# Antibody contacts on an Lrp/AsnC family regulator

This site asks a binder to cope with mixed chemistry. Basic side chains and an aspartate lie among aromatic and aliphatic groups, spread over helices, strands and loops. The target is an Lrp/AsnC family transcriptional regulator from the TACK group, and the binder is an antibody Fv. Everything said here about binding comes from computed structures and outcomes, with nothing measured.

Target sequence: MKSEKTVSAYVLITCDKGTEESVIEEIRHVDYVKEVQETFGAYNIIAKLVSRKAELIKKAISWQMRKISNVKSTLLLMEV

Starting antibody: VH: QVQLVQSGAELKKPGSSVKVSCKASGYDFDDYIINWVKQAPGQGLEWIGRIDPITDKKHYNQDFKDKATLTVDKSTNTAYMELSSLRSEDTAVYYCARSPFGILLDWGQGTLVTVSS VL: DIQMTQSPSTLSASVGDRVTITCKASENIDIYLSWYQQKPGKAPKLLIYGASILHTGVPSRFSGSGSGTDFTLTISSLQPDDFATYYCGQNYSPPLTFGQGTKVEVK

Computed backbone of the complex, before any changes:
């Protein structure tokens, strides 16, 4: 049963200006999200997702994260 | 084959607590979220909350935030829900269900908790 | 919280009938809706997710349609095994919420 390894991913997120706090709160409820915080620069938010299957992380992004109304873009960075 | 096997029925007095277990098999326990659902006698379904076994993140329905406590034991592939300060309106069948993305794929058989004086 | 309203509450039908159950959400939930079947004394069983996607092992006589706020579960030709209570449930936004159920019973 127990998988020996987890896969981590970071998602860089842009959102509508001034919506960072509300978007962060919605991201906290996305499956497999371990951490989320505001950033400066080209992206407003970074989230860390953890699962034993990269496919589940990708589905959490496409099904749950991208539907958040103020989210404009996401960039997935899989940890090797 | 996926199975979620819950602990047996409980008869409790008001003011006490109960801990319901949900033992999973047939899949990688850590890959899926465990949800808990209440069904009062003759009533519909009410979502209590969920727990992610890897991150230990929990999300509770606000109506159950002060009632239910969700935990997991990854070494035994078992999820637990503890209900505190039991009252008569807590009498219900409680289900565990595994999900990704809020889709409740597989359900336990249910645990009847009866609260009476 | 997103409220889910099912109709009818109870439906009497015969084997072979086409059965239609509707579910209305209080706000737009896109396609994030599931249908569950529950028989007395048993746990619910997933039938359909994503409004229209049949879960593995579910007979093709079950179909789902709709998006936004109005959703329909259809059983094209009712079988003896289909007498049960059906619930819709939304997974658009927590808390997960369910309709009050539709009991399909023998006529």
């Amino acid at each position: 049963m127990k998988s020996e390894k987890t896969v981590s991913a970071y998602v860089l997120i842009t959102c509508d200006k001034g919506t960072e706090e509300s978007v962060i709160e919605e991201i906290r409820h996305v499956d497999y999200v371990k951490e989320v915080q505001e950033t400066f620069g080209a992206y407003n938010i970074i989230a860390k997702l953890v699962s034993r299957k990269a496919e589940l992380i990708k589905k959490a992004i496409s099904w749950q994260m991208r539907k958040i109304s103020n989210v404009k873009s996401t960039l997935l960075l899989m940890e090797v | 084959q996926v199975q979620l096997v819950q602990s047996g029925a409980e008869l409790k007095k008001p003011g006490s607590s109960v801990k319901v277990s949900c033992k999973a098999s047939g899949y990688d326990f850590d890959d899926y979220i465990i949800n808990w659902v209440k069904q009062a006698p003759g009533q519909g379904l009410e979502w209590i909350g969920r727990i992610d076994p890897i991150t230990d993140k929990k999300h509770y329905n606000q109506d159950f935030k002060d009632k239910a406590t969700l935990t997991v034991d990854k070494s035994t592939n078992t999820a637990y829900m503890e209900l505190s300060s039991l009252r008569s309106e807590d009498t219900a069948v409680y289900y565990c269900a595994r999900s990704p993305f809020g889709i409740l794929l597989d359900w336990g058989q249910g645990t009847l908790v009866t609260v009476s004086s | 919280d997103i409220q889910m309203t099912q109709s009818p509450s109870t439906l009497s039908a015969s084997v072979g009938d086409r059965v239609t159950i509707t579910c209305k959400a209080s706000e737009n939930i896109d396609i994030y809706l599931s249908w569950y079947q529950q028989k007395p004394g048993k746990a619910p069983k997933l039938l359909i997710y994503g409004a229209s996607i049949l879960h593995t092992g579910v007979p093709s006589r079950f179909s789902g349609s709709g998006s936004g706020t109005d959703f329909t579960l259809t059983i094209s030709s009712l079988q003896p095994d289909d007498f049960a209570t059906y619930y819709c449930g939304q997974n658009y936004s927590p808390p997960l919420t369910f309709g009050q159920g539709t009991k399909v019973e023998v006529k």

Residues are numbered sequentially along each chain, and those labelled heavy or light belong to the antibody. Each mutant is built from, and compared with, the incumbent, meaning the best design so far.

## Heavy CDR2 and the light-chain loops

Changing heavy arginine 50 to glutamate weakens the predicted association with the target. Heavy Arg50 forms a salt bridge with target Asp31 and a hydrogen bond to the backbone of target His29. The mutant cannot be placed reliably, but a glutamate would presumably lose both interactions and repel the aspartate.

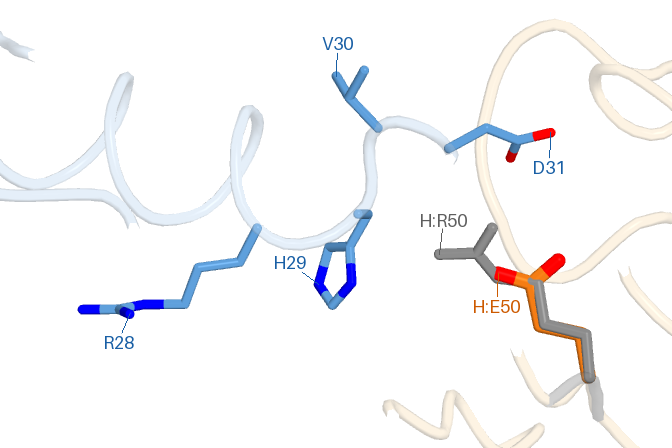
Heavy arginine 50 to glutamate, laid onto the earlier pose near target His29 and Asp31, with the old side chain gray, the new one orange and target residues blue. Here and below, any dashes link polar atoms that lie close in one sampled model; the discussion ignores those that don't recur across predictions.

If light tyrosine 32 to serine and light proline 94 to lysine are engineered in together, the target is expected to find the antibody a far looser partner. Light Tyr32 lies against target Trp63 and Lys67 and hydrogen-bonds to the Trp63 backbone, while light Pro94 rests on target His29. Serine is probably too small to replace the ring, but the mutant's pose is uncertain and either substitution could be responsible.

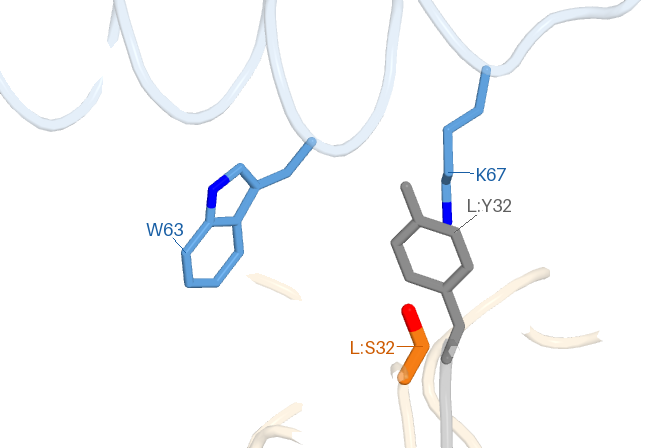
Light tyrosine 32 to serine, with target Trp63 and Lys67.

Predicted binding after heavy isoleucine 54 to glutamine is weaker. The isoleucine fits against target Thr6, Val50 and Ser51, whereas glutamine only grazes these and Arg52. A branched, nonpolar side chain seems to suit this patch better than a flexible amide.

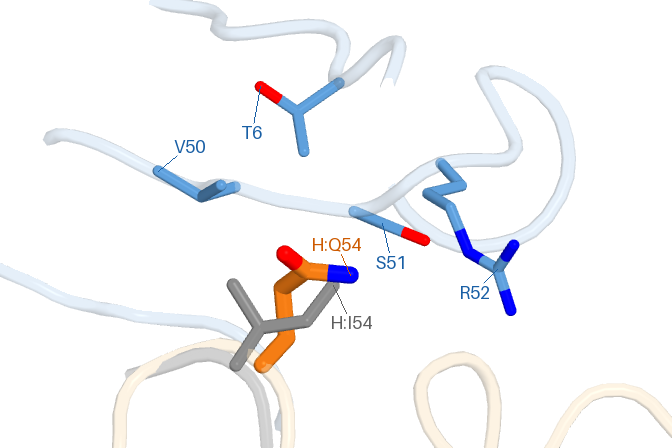
Heavy isoleucine 54 to glutamine, with target Thr6, Val50, Ser51 and Arg52.

## Heavy CDR3 and the target helix

Relative to the incumbent, heavy phenylalanine 101 to lysine greatly weakens the modelled association. Heavy Phe101 nestles among target Asp31, Tyr32, Lys59, Ala60 and Gln64, with its backbone hydrogen-bonded to Asp31. No dependable pose emerges for the mutant. Burying a positive charge beside target Lys59 is a likely cost.

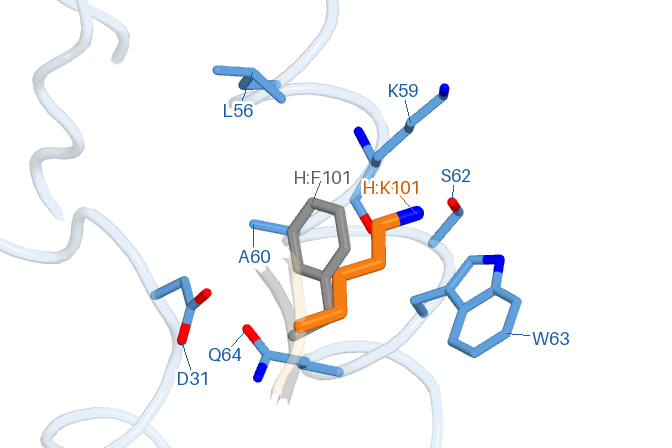
Heavy phenylalanine 101 to lysine, laid onto the earlier pose, with target Asp31, Lys59, Ala60, Trp63 and Gln64.

With heavy tyrosine 27 to phenylalanine, aspartate 52 to serine and phenylalanine 101 to threonine, the antibody is predicted to be a much looser partner. Heavy Tyr27 has no consistent target contact, and heavy Asp52 only brushes target Tyr32. Suspicion therefore falls on the small, polar threonine, although the substitutions are not separated and the mutant's placement is unresolved.

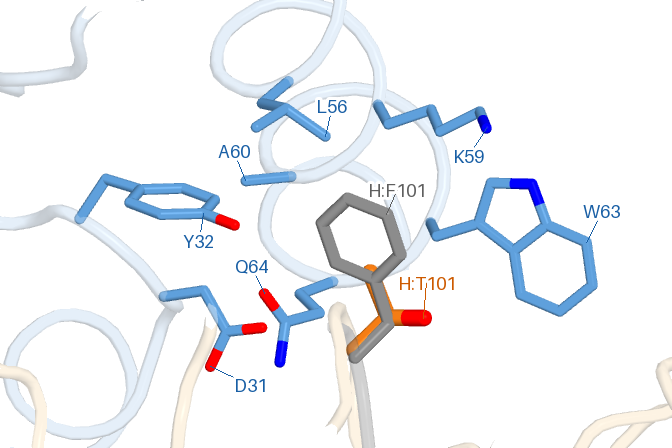
Heavy phenylalanine 101 to threonine, with target Asp31, Tyr32, Lys59, Ala60 and Gln64.

## Heavy CDR1 and the basic loop

Computed binding after heavy aspartate 31 to glutamate is stronger. Both residues make a backbone hydrogen bond to target Tyr32, lie against Arg52 and Lys53, and form a salt bridge with Lys53. Glutamate also reaches target Leu56, so its extra methylene apparently adds contact while preserving the charge pair. This mutant becomes the incumbent.

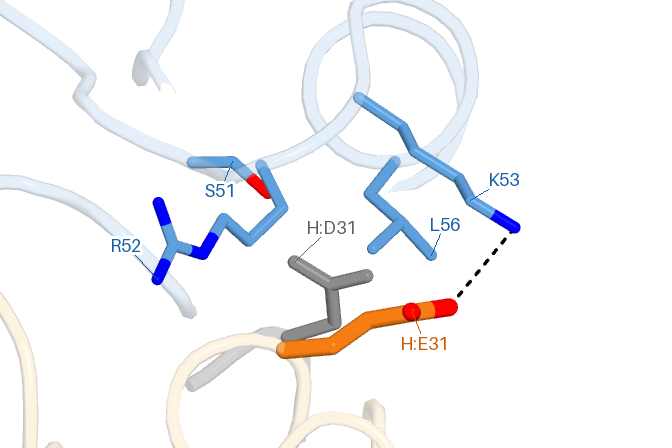
Heavy aspartate 31 to glutamate, with target Arg52, Lys53 and Leu56.

Combining heavy glutamate 31 to aspartate, heavy aspartate 52 to asparagine and light tyrosine 32 to phenylalanine sharply weakens the predicted association. Heavy Asp31 gains a hydrogen bond to the target Arg52 backbone but loses Lys53 and Leu56. Heavy Asn52 remains marginal. Light Phe32 still touches target Trp63 but, lacking a hydroxyl, loses the hydrogen bond, and its Lys67 contact goes too. Light Pro94 also leaves target His29. The cost may be shared among these losses.

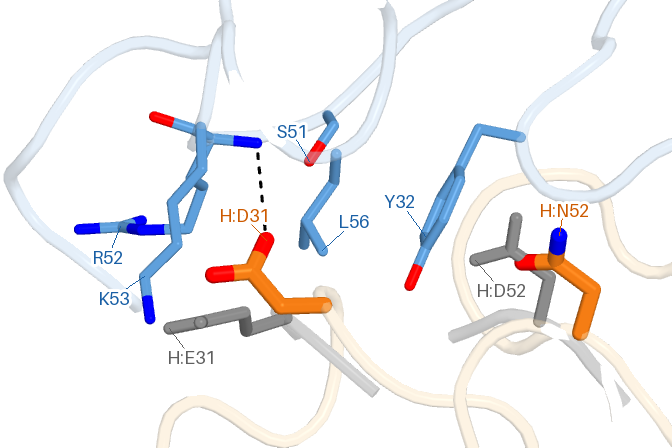
Heavy glutamate 31 to aspartate and aspartate 52 to asparagine, with target Tyr32, Arg52, Lys53 and Leu56.

If heavy aspartate 28 to isoleucine is introduced, the target is expected to find an essentially unchanged partner. In the incumbent, heavy Asp28 forms a salt bridge with target Arg52, and isoleucine keeps the contact without the charge. That bridge seems dispensable, perhaps because other acidic residues are close by. The incumbent retains aspartate.

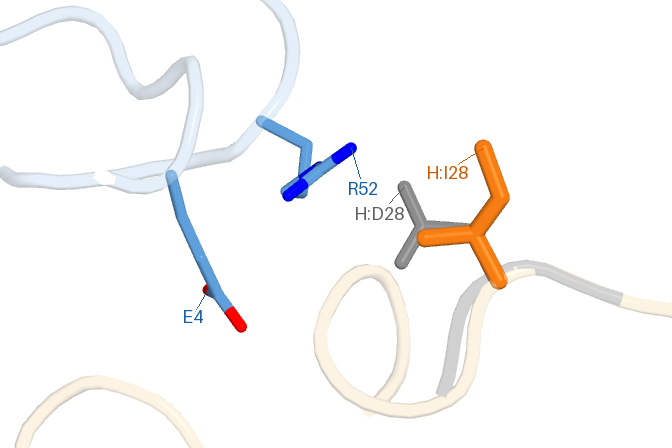
Heavy aspartate 28 to isoleucine, with target Glu4 and Arg52.

## The helix and strand surfaces

Binding after heavy phenylalanine 101 to tryptophan and light tyrosine 92 to leucine is predicted to be weaker. The larger ring gains target Leu56, including a hydrogen bond to its backbone, but loses contact with Tyr32, Trp63 and Gln64. Light Leu92 still touches target Lys67 without the former backbone hydrogen bond, and light Tyr32 loses its bond to target Trp63. New contacts from heavy Ile103 to target Trp63 and light Asp30 to target Lys67 do not appear to compensate. Neither substitution can be singled out.

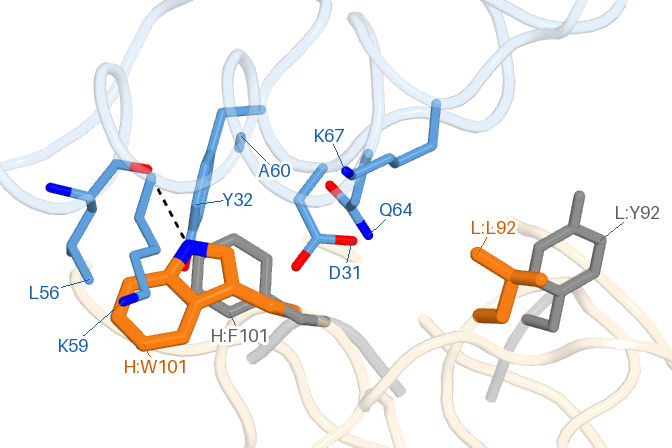
Heavy phenylalanine 101 to tryptophan and light tyrosine 92 to leucine, with target Leu56, Lys59, Ala60, Gln64 and Lys67.

Relative to the incumbent, heavy isoleucine 54 to aspartate with heavy threonine 55 to leucine weakens the computed association. Aspartate makes only glancing contact with the patch that isoleucine covers, while leucine keeps target Lys34 and adds Tyr32. Heavy Ile103 replaces heavy Phe101 against target Trp63, and light Pro94 loses target His29. Given the glutamine result, polarity at heavy 54 is a plausible cause.

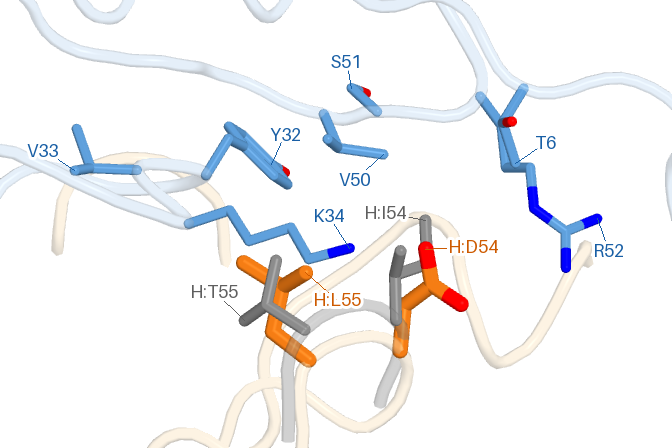
Heavy isoleucine 54 to aspartate and threonine 55 to leucine, with target Thr6, Tyr32, Lys34, Val50 and Arg52.

## Around target Asp31, Tyr32 and Lys34

With heavy aspartate 30 to glutamate and heavy isoleucine 33 to leucine, the target is predicted to find a tighter partner. Heavy Glu30 stays against target Arg52 but loses the salt bridge. Heavy Leu33 keeps target Asp31 and adds Tyr32. Better nonpolar fit may outweigh the lost charge pair, though the credit cannot be divided. Both substitutions are carried forward.

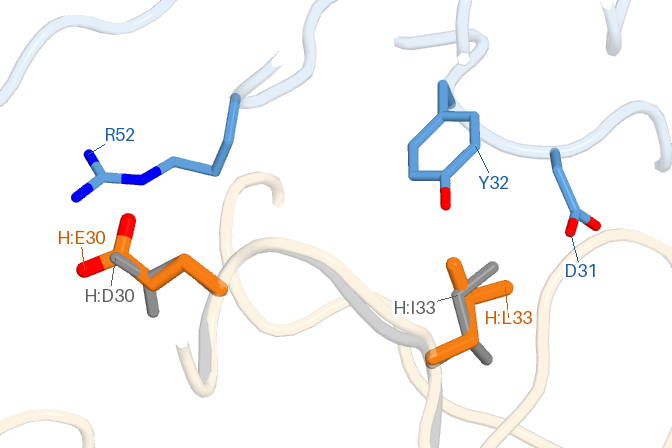
Heavy isoleucine 33 to leucine and aspartate 30 to glutamate, with target Asp31, Tyr32 and Arg52.

Modelled binding after heavy threonine 55 to valine, heavy proline 100 to leucine and light tyrosine 92 to phenylalanine is stronger. Heavy Val55 adds target Val50 to its Lys34 contact. Heavy Leu100 settles against target Leu56, taking over from heavy Phe101, where proline only skimmed Asp31 and Tyr32. Light Phe92 preserves both the contact and the backbone hydrogen bond with target Lys67. Added hydrophobic contact may explain the gain, which comes despite heavy Arg50 losing its salt bridge. All three substitutions enter the incumbent.

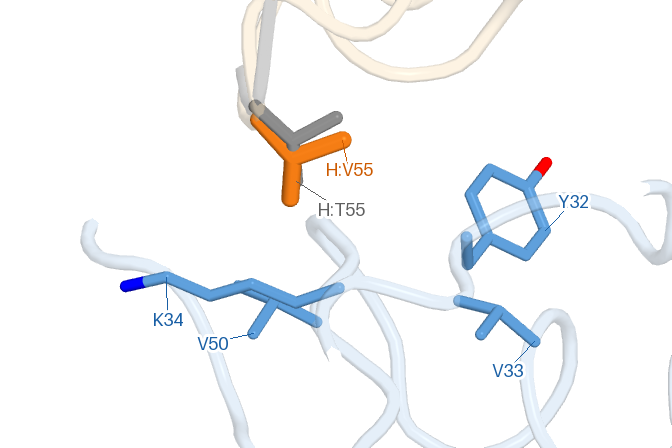
Heavy threonine 55 to valine, with target Lys34 and Val50.

Changing heavy leucine 33 to glutamate greatly weakens the predicted association. A nonpolar contact with target Asp31 and Tyr32 gives way to a carboxylate beside Asp31, which probably repels it. Heavy Glu31 loses its salt bridge to target Lys53, and heavy Asp28 leaves target Arg52, although new hydrogen bonds form to target Arg28, Ser51 and Arg52.

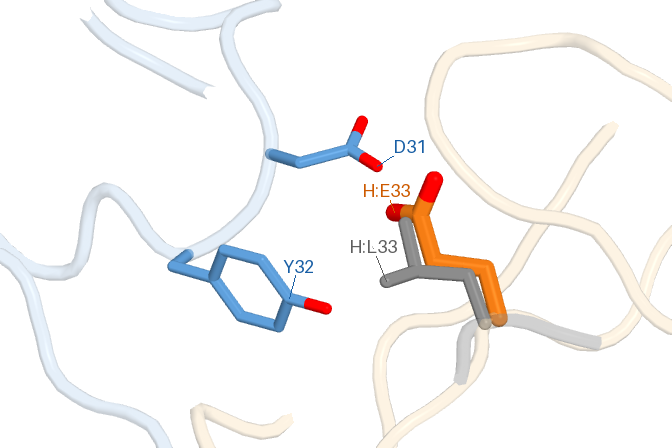
Heavy leucine 33 to glutamate, with target Asp31 and Tyr32.

If heavy valine 55 to phenylalanine, lysine 57 to glutamate and glycine 102 to lysine are engineered in, the expected result is a far looser partner. Heavy Val55 sits against target Lys34 and Val50, heavy Lys57 just reaches target Val33 and Lys34, and heavy Gly102 grazes target Gln64. Crowding at heavy 55 or 102 is conceivable, but without a trustworthy pose the cause stays open.

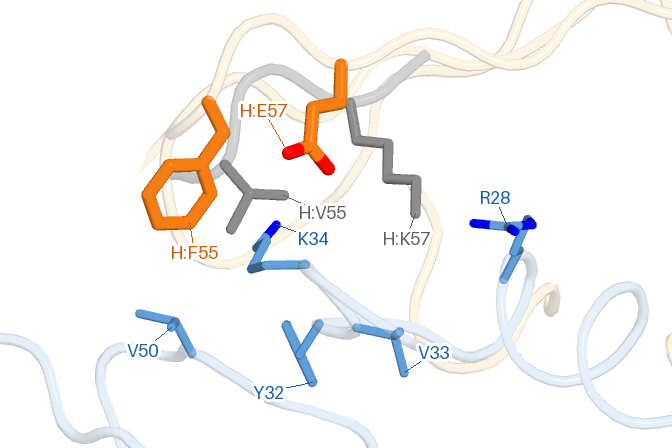
Heavy valine 55 to phenylalanine and lysine 57 to glutamate, with target Val33, Lys34 and Val50.

Predicted binding after heavy phenylalanine 101 to isoleucine is about the same. Isoleucine keeps the backbone hydrogen bond to target Asp31 and contacts with Lys59, Trp63 and Gln64, but no longer rests against Asp31 or Ala60. Heavy Leu100 gains target Tyr32 and Lys59, and light Tyr49 reaches target Trp63. With neighbours filling in, an aromatic ring seems unnecessary here. The incumbent keeps phenylalanine.

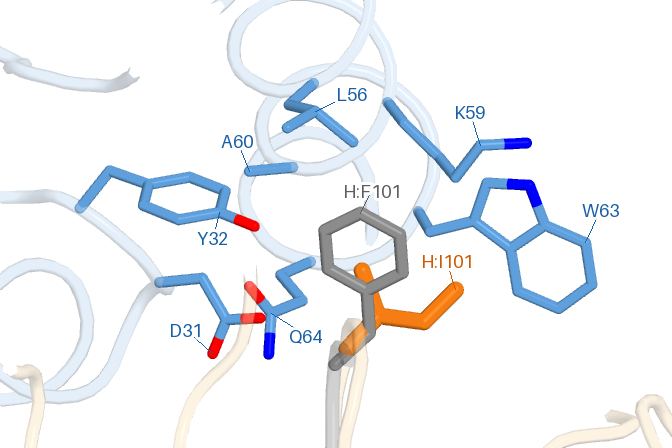
Heavy phenylalanine 101 to isoleucine, with target Asp31, Lys59, Ala60, Trp63 and Gln64.

## The whole interface

The best design carries heavy Glu30, Glu31, Leu33, Val55 and Leu100 with light Phe92. Its interface is modelled with confidence, and it is predicted to bind far better than the starting antibody.

Final sequence: VH: QVQLVQSGAELKKPGSSVKVSCKASGYDFEEYLINWVKQAPGQGLEWIGRIDPIVDKKHYNQDFKDKATLTVDKSTNTAYMELSSLRSEDTAVYYCARSLFGILLDWGQGTLVTVSS VL: DIQMTQSPSTLSASVGDRVTITCKASENIDIYLSWYQQKPGKAPKLLIYGASILHTGVPSRFSGSGSGTDFTLTISSLQPDDFATYYCGQNFSPPLTFGQGTKVEVK

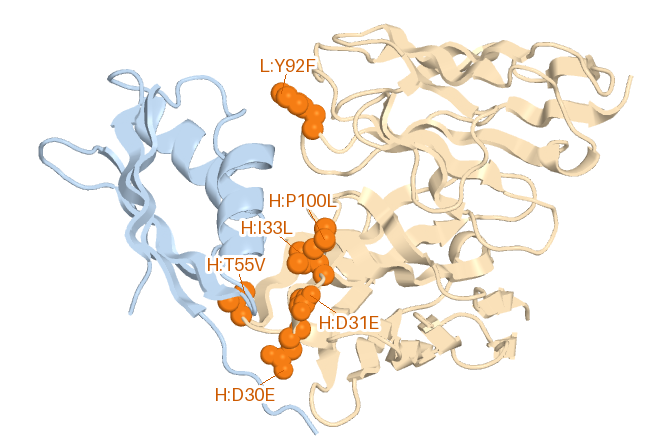
The final complex, with the target pale blue, the antibody pale orange and side chains that differ from the start as orange spheres.

The predictions favor medium-sized nonpolar side chains across this site: phenylalanine or isoleucine at heavy 101 against the target helix, and isoleucine at heavy 54 beside target Val50. Heavy Leu33, Val55 and Leu100 fit the same pattern, though each arrives with other substitutions.

Among the polar contacts, they favor heavy Glu31 reaching target Lys53 and Leu56, and heavy Arg50 beside target His29 and Asp31. Salt bridges from heavy 28 or 30 to target Arg52 each appear optional. On evidence from combined substitutions only, light 32 is best left as tyrosine and light 92 as an aromatic residue, facing target Trp63 and Lys67.

They disfavor acids at heavy 33 or 50, near target Asp31, and polar or charged side chains at heavy 54 or 101.